# Fitting a helical minibinder to an S4 domain protein

How does a small helical protein grip a surface where nonpolar patches, exposed backbone and charges of both signs lie side by side? This site on an RNA-binding S4 domain-containing protein from Pseudomonadota combines strands, loops and helices, and a partner must cover its hydrophobic groups without stranding its polar ones. All structures and binding outcomes here are computed, with nothing measured experimentally.

Target sequence: MVRLDKWLWAARFFKTRSAAQQAIEGGKVKLNGERTKPARDLKPGDTLVIHIGDHEWVIVVARLSDRRGPASVARTLYEEDPASHARRQEQVANRRLMSEPAAGRHGRPTKRERRLLERWRRSG

Starting binder, 76 residues: HEDEGLTPAERERRQIRRARRYARELEREAEREIDAGADEDEVLERLRERGARKGPVFGEFAKFLLRRLALRRAAQ

Predicted structure:
Amino acid sequence: MVRLDKWLWAARFFKTRSAAQQAIEGGKVKLNGERTKPARDLKPGDTLVIHIGDHEWVIVVARLSDRRGPASVARTLYEEDPASHARRQEQVANRRLMSEPAAGRHGRPTKRERRLLERWRRSG
Amino acid sequence: HEDEGLTPAERERRQIRRARRYARELEREAEREIDAGADEDEVLERLRERGARKGPVFGEFAKFLLRRLALRRAAQ
Repeated sequence: MVRLDKWLWAARFFKTRSAAQQAIEGGKVKLNGERTKPARDLKPGDTLVIHIGDHEWVIVVARLSDRRGPASVARTLYEEDPASHARRQEQVANRRLMSEPAAGRHGRPTKRERRLLERWRRSG
Repeated sequence: HEDEGLTPAERERRQIRRARRYARELEREAEREIDAGADEDEVLERLRERGARKGPVFGEFAKFLLRRLALRRAAQ
């Protein structure tokens, strides 16, 4: 069994276990759609929604780990919802559009095709 | 004038919503067949291939949700 706070640190969503605990207690992490506690035990197949800054990660727990390895190992601990990455990139693009003069907006949202191609590459 | 209200981003979000809905239907179908005694690996592979044949975005969501189903069953 692995505690949620330790797993989030092991998967590199937070730099420290304490940061993970604070995010969970602050309501930035949902487990299977619900607020949760740092001590909650995880299972493979659990869904986590994790808010870090302005970004949202939607992931499924693939493996349990209580050790923090390099980023390549950490990425094996979860599967990401196909739309999760695209939403984060769209939010970045939208914020840039909202801060630009109105005349410049038309050229900025071209990132959508890249998001779909990136997702297709990852699934293929 | 719904077409006039849809940006490229809005069309893509609609496609994503449709693909996720389709994949949830595949997930439910897989679960019913497996609960009824069908071979899990065969069911999951067949339905994953069906999703991929429907299109790349549909295939991504089918792969994701069917993998989630497999993980949840192994954890029970």

The binder lays helix 3 across the site, with help from helix 1. Each round mutates the best design so far, called the reference, and is compared with it.

## 1. K63H and L71M

Together, K63H and L71M are predicted to diminish binding sharply. In helix 3, histidine loses the lysine's faint touch on target S123, while methionine exchanges target P44 for V60 and keeps A62. The binder shifts, and its V57 leaves target W120. The starting design remains the reference.

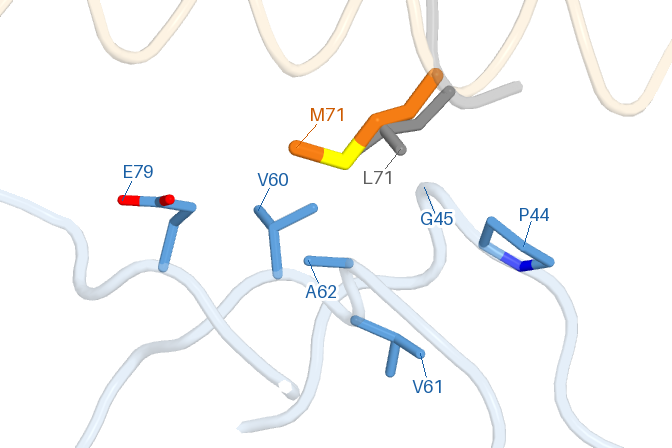
L71M near target P44, V60 and A62, with the old side chain gray, the new one orange and target residues blue. The close-ups each come from a single predicted structure, whose polar contacts are dashed; the description keeps to bonds found in a majority of the models.

## 2. R67K, L71M and R72F

R67K, L71M and R72F greatly diminish predicted binding, leaving no reliable pose. Among these helix 3 residues, R72 has the most obvious chemistry to lose: phenylalanine cannot reproduce its hydrogen bonds to target T47 and the G45 backbone. The other mutations may also contribute.

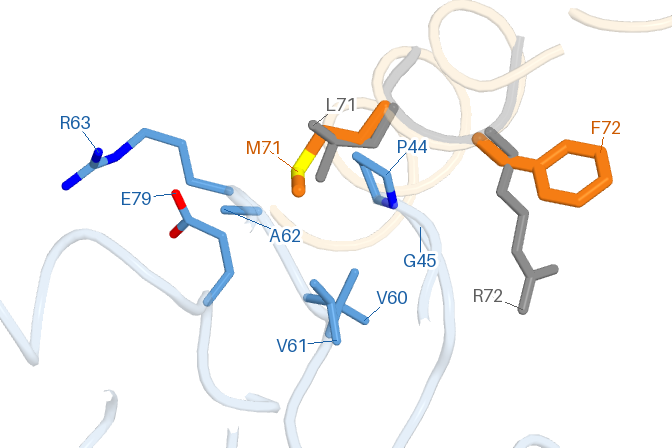
R72F and L71M, overlaid on the earlier pose, near target P44, G45, V60 and A62.

## 3. E12W, F61Q and K63R

The combination of E12W, F61Q and K63R is also predicted to diminish binding severely. In the reference, E12 of helix 1 meets target L116, and F61 covers target P82. The variant cannot be placed with confidence, so the cause is unresolved.

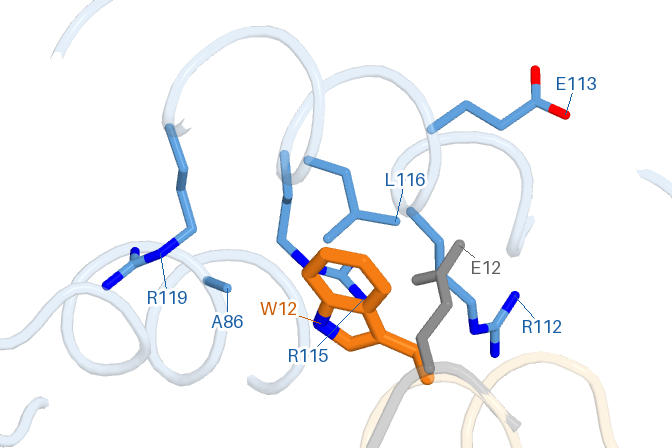
E12W, overlaid on the earlier pose, near target R112, L116 and R119.

## 4. E60G, R67K and R68K

With E60G, R67K and R68K, predicted binding diminishes steeply and the pose is uncertain. The original side chains lie against target P82 and S123, E79, and V60, respectively. Glycine may loosen helix 3, and the lysines keep the charge but lack arginine's broad guanidinium group.

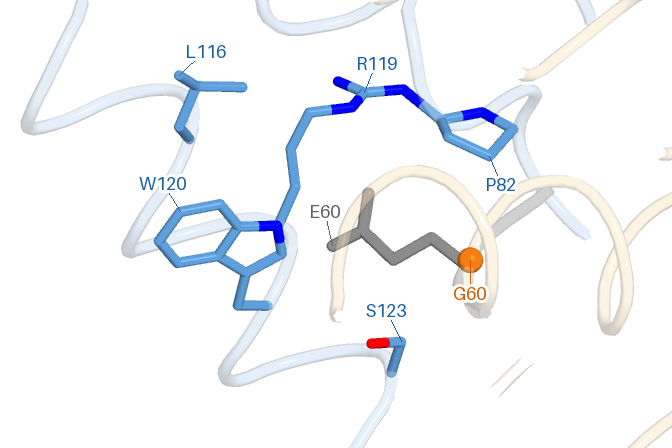
E60G, overlaid on the earlier pose, near target P82, W120 and S123.

## 5. E60A

On its own, E60A is predicted to diminish binding. Alanine still touches target P82 but no longer reaches S123. Binder F61 gains contact with target A83, apparently too little to compensate in this background.

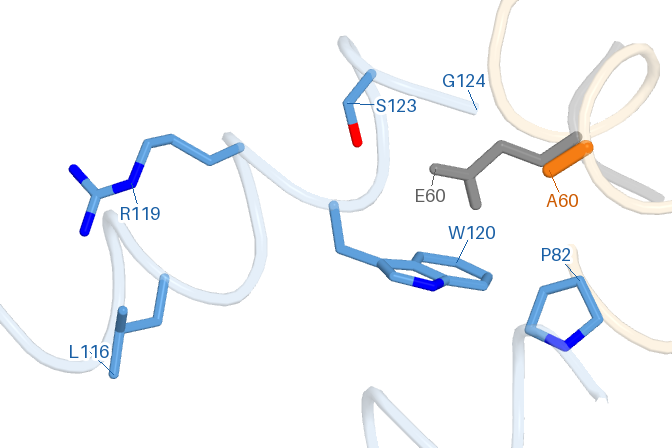
E60A near target P82, W120 and S123.

## 6. A9R and F64W

Pairing A9R with F64W diminishes predicted binding. Position 9 in helix 1 loses its slight contact with target R112. The larger ring at 64 reaches target V58 and I59 and hydrogen-bonds to the E79 and E80 backbone, but the binder shifts and its V57 leaves target W120. Local gains need not improve the whole, and the starting design stays the reference.

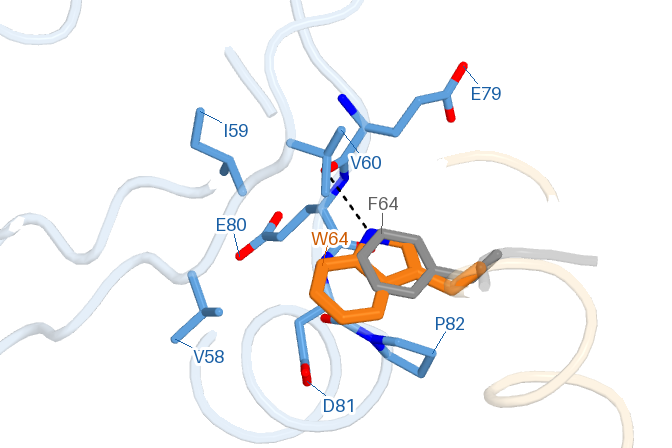
F64W near target V58 to V60 and E79 to P82.

## 7. A70E

A70E is predicted to boost binding and becomes the reference. Neither side chain at this helix 3 position makes lasting contact with the target. Elsewhere, binder R68 and R72 gain hydrogen bonds to target T47 and N32, respectively, and F61 reaches target A83. The effect seems indirect, perhaps through stabilizing an arginine-rich helix.

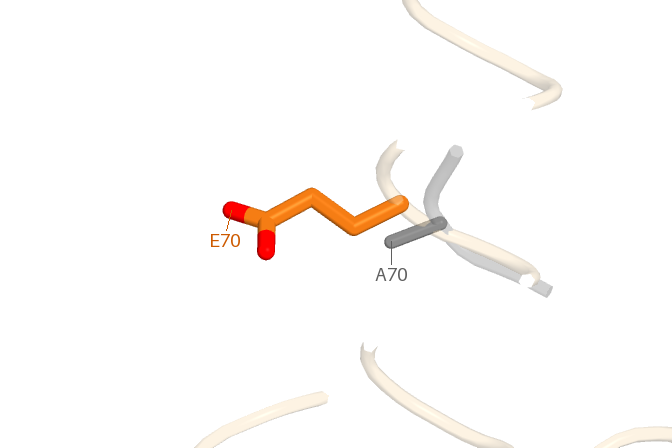
A70E, with no target residue close enough to draw.

## 8. E12Q, F61Q and F64W

E12Q, F61Q and F64W together boost predicted binding, and all are carried forward. Q12 removes a negative charge near target E90, which now forms a salt bridge with binder R13. Q61 only grazes the target, giving up the phenylalanine's packing against P82, A83 and W120. W64 adds contact with target I59 and a hydrogen bond to the E79 backbone, which phenylalanine cannot donate. No single mutation can take the credit.

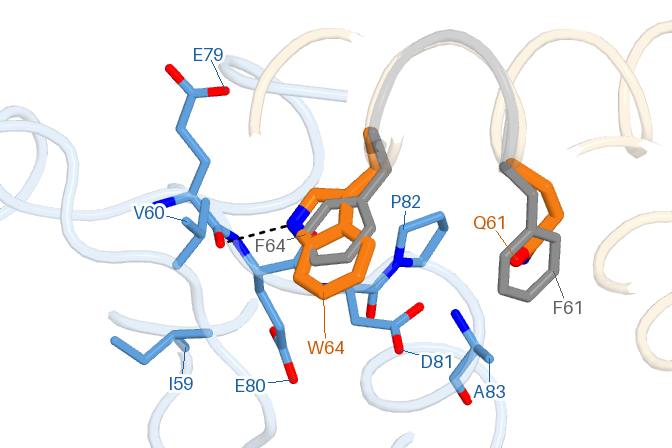
F64W and F61Q near target I59, V60 and E79 to A83.

## 9. I16M, R20F and Q61T

Predicted binding diminishes greatly with I16M, R20F and Q61T. M16 adds contact with target P82 and T61 merely brushes it, while F20 forfeits the helix 1 salt bridge to target D81. The pose shifts, and binder R67, L71 and A75 all lose contacts, suggesting a disturbance that spreads along helix 3.

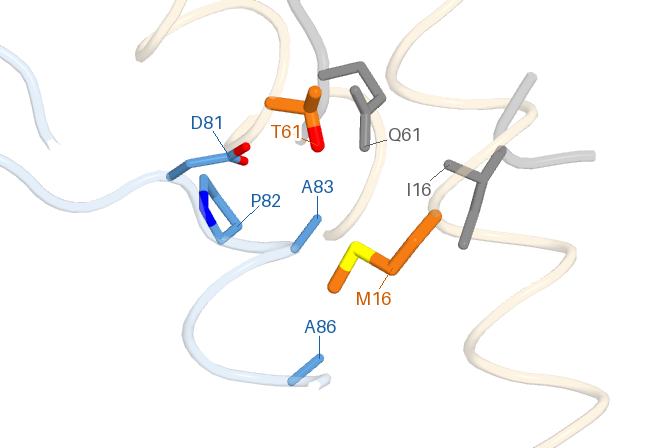
I16M and Q61T near target D81, P82, A83 and A86.

## 10. E60N and R67I

E60N with R67I is predicted to diminish binding drastically, and no dependable pose emerges. Isoleucine cannot maintain R67's salt bridge to target E79. Both new residues also suit helices less well, which may unsettle the stretch facing target P82.

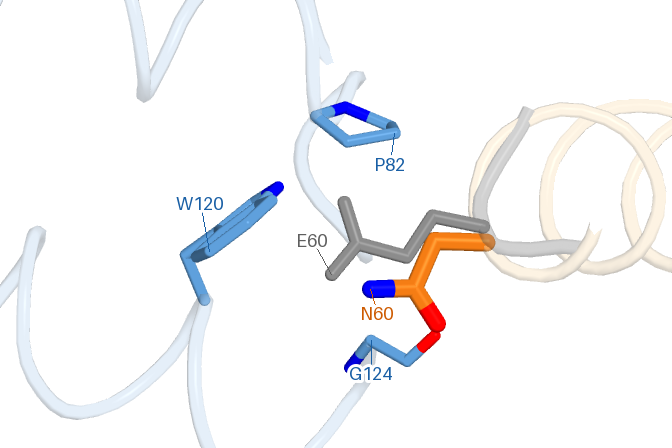
E60N, overlaid on the earlier pose, near target P82, W120 and G124.

## 11. R20E and E60P

R20E and E60P strongly diminish predicted binding. E20 trades the salt bridge with target D81 for one with R87 and touches A83, though it stays near the like-charged D81. P60 still meets target P82, but the pose shifts. Proline lacks a backbone amide hydrogen and may distort helix 3.

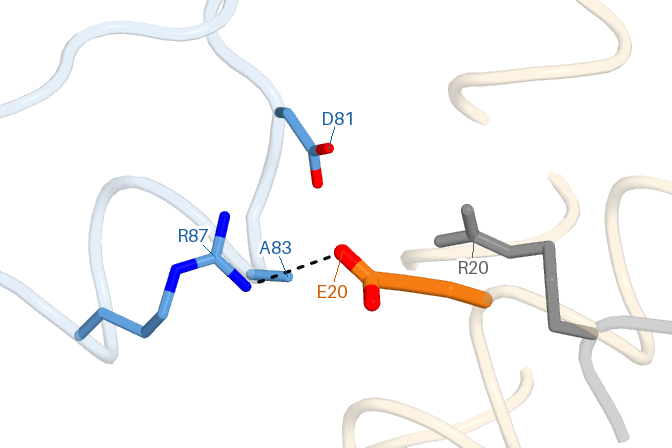
R20E near target D81, A83 and R87.

## 12. Q15E

Q15E leaves predicted binding essentially unchanged and is not kept. Neither residue at this helix 1 position steadily engages the target, so the added charge has no evident partner.

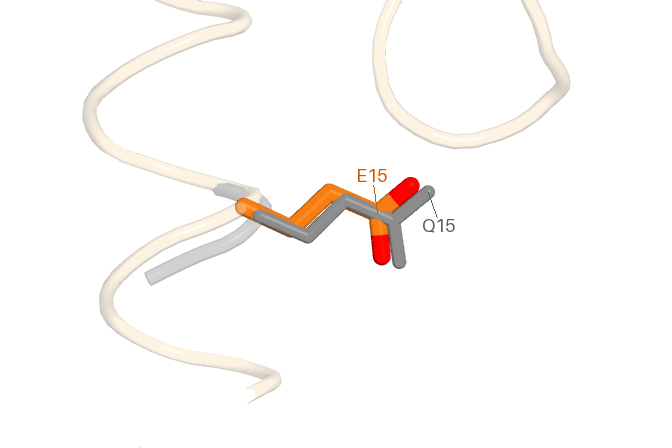
Q15E, with no target residue within drawing range.

## 13. R13K and R72L

Combining R13K and R72L is predicted to diminish binding heavily. K13 preserves the salt bridge to target E90. L72 still touches target G45 but loses the hydrogen bonds to its backbone and to N32 and T47, and binder R68 also releases T47. Loss of this polar network is the likelier cause.

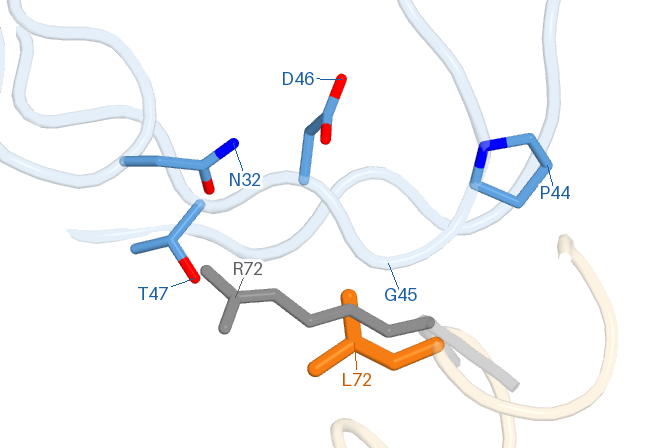
R72L near target N32, G45 and T47.

## 14. Q12H

Q12H makes no appreciable difference to predicted binding, so Q12 stays. Both side chains only skim target A86, consistent with a peripheral position.

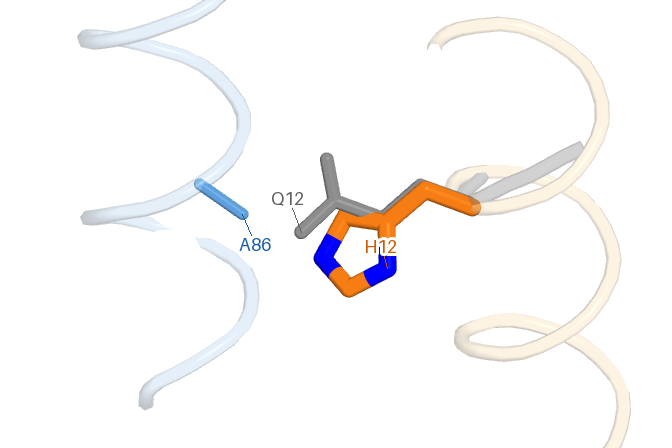
Q12H beside target A86, with the old binder overlaid on the new pose.

## 15. R20E and E60A

R20E with E60A is predicted to boost binding, giving a new reference. E20 again switches from target D81 to R87 and touches A83, while A60 retains target P82. Binder Q61 now rests against P82 and hydrogen-bonds to target D81 and the A83 backbone.

Only residue 60 differs from round 11, so alanine clearly serves better than proline, plausibly by preserving the helix. Since E60A alone was unfavorable in round 5, its value may depend on E20 or the other intervening mutations.

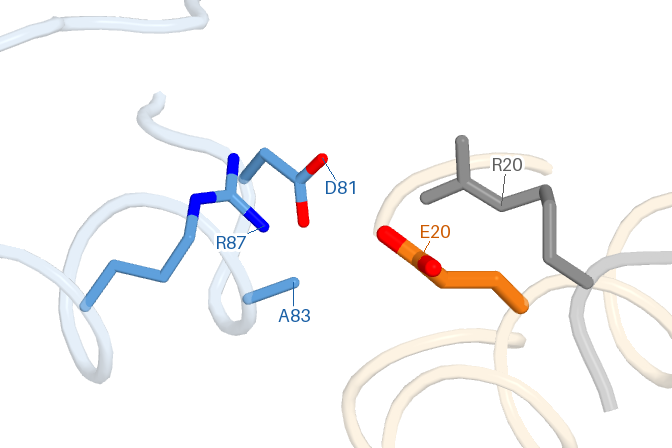
R20E beside target D81, A83 and R87.

## 16. E20D and P56V

E20D and P56V diminish predicted binding profoundly, with no trustworthy pose. The shorter aspartate may struggle to reach target R87, while valine replaces a proline that meets target S123 early in helix 3. Either could be responsible.

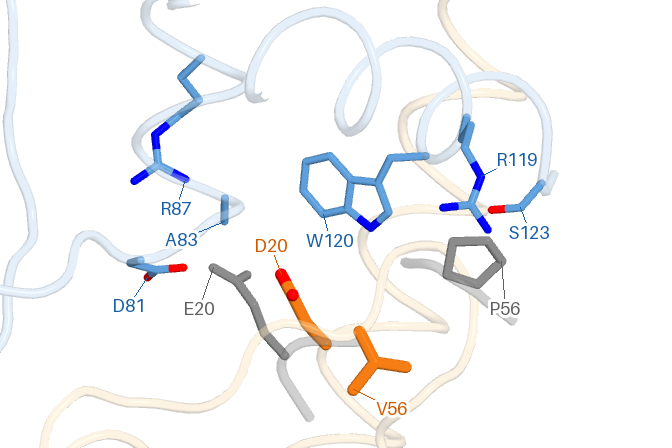
E20D and P56V, overlaid on the earlier pose, near target D81, R87, W120 and S123.

## 17. P56N and W64Y

P56N and W64Y are predicted to diminish binding markedly, and the binder adopts a different pose. N56 loses target S123. Of the tryptophan's broad footprint, Y64 keeps only target V60, losing the backbone hydrogen bond to E79 as well. The reference stands.

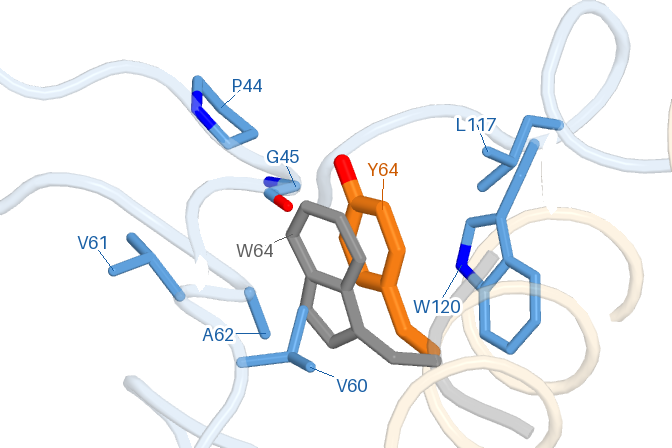
W64Y near target P44, V60 and A62, with the old binder overlaid on the new pose.

## What the target wants

The best design comes from round 15 and carries E12Q, R20E, E60A, F61Q, F64W and A70E. Its modelled interface is confident, and its predicted binding is far better than the starting design's.

Final binder: HEDEGLTPAERQRRQIRRAERYARELEREAEREIDAGADEDEVLERLRERGARKGPVFGAQAKWLLRRLELRRAAQ

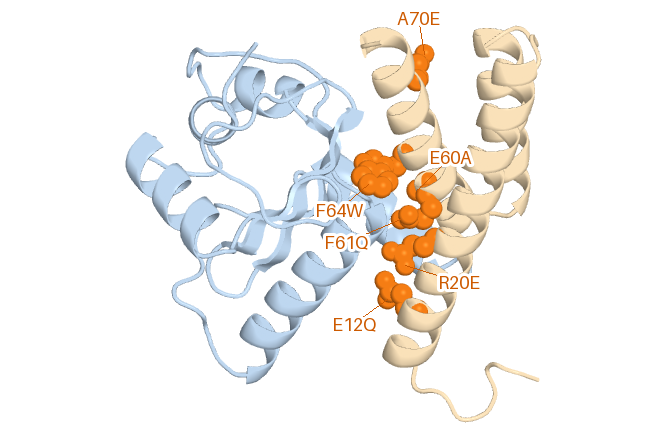
The final complex, with the target pale blue, the binder pale orange and side chains that differ from the start as orange spheres.

The predictions favor a large aromatic hydrogen-bond donor at binder position 64, spanning target V58 to V60 and E79 to P82. Beside it, small A60 and polar Q61 fit around target P82. Further along helix 3, R67 pairs with target E79, R68 bonds to T47, and R72 to N32 and the G45 backbone. Nonpolar L71 and A75 cover target P44, while I16 and V57 meet target W120 and P56 meets S123.

On helix 1, the favored arrangement is positive at 13 for target E90 and negative at 20 for target R87. Glutamate at 70 helps without direct contact.

The predictions argue against proline or glycine at 60, nonpolar residues at 72, and replacing P56 or R67. Those warnings all come from combined mutations, so they are firmer for the combinations than for any one residue.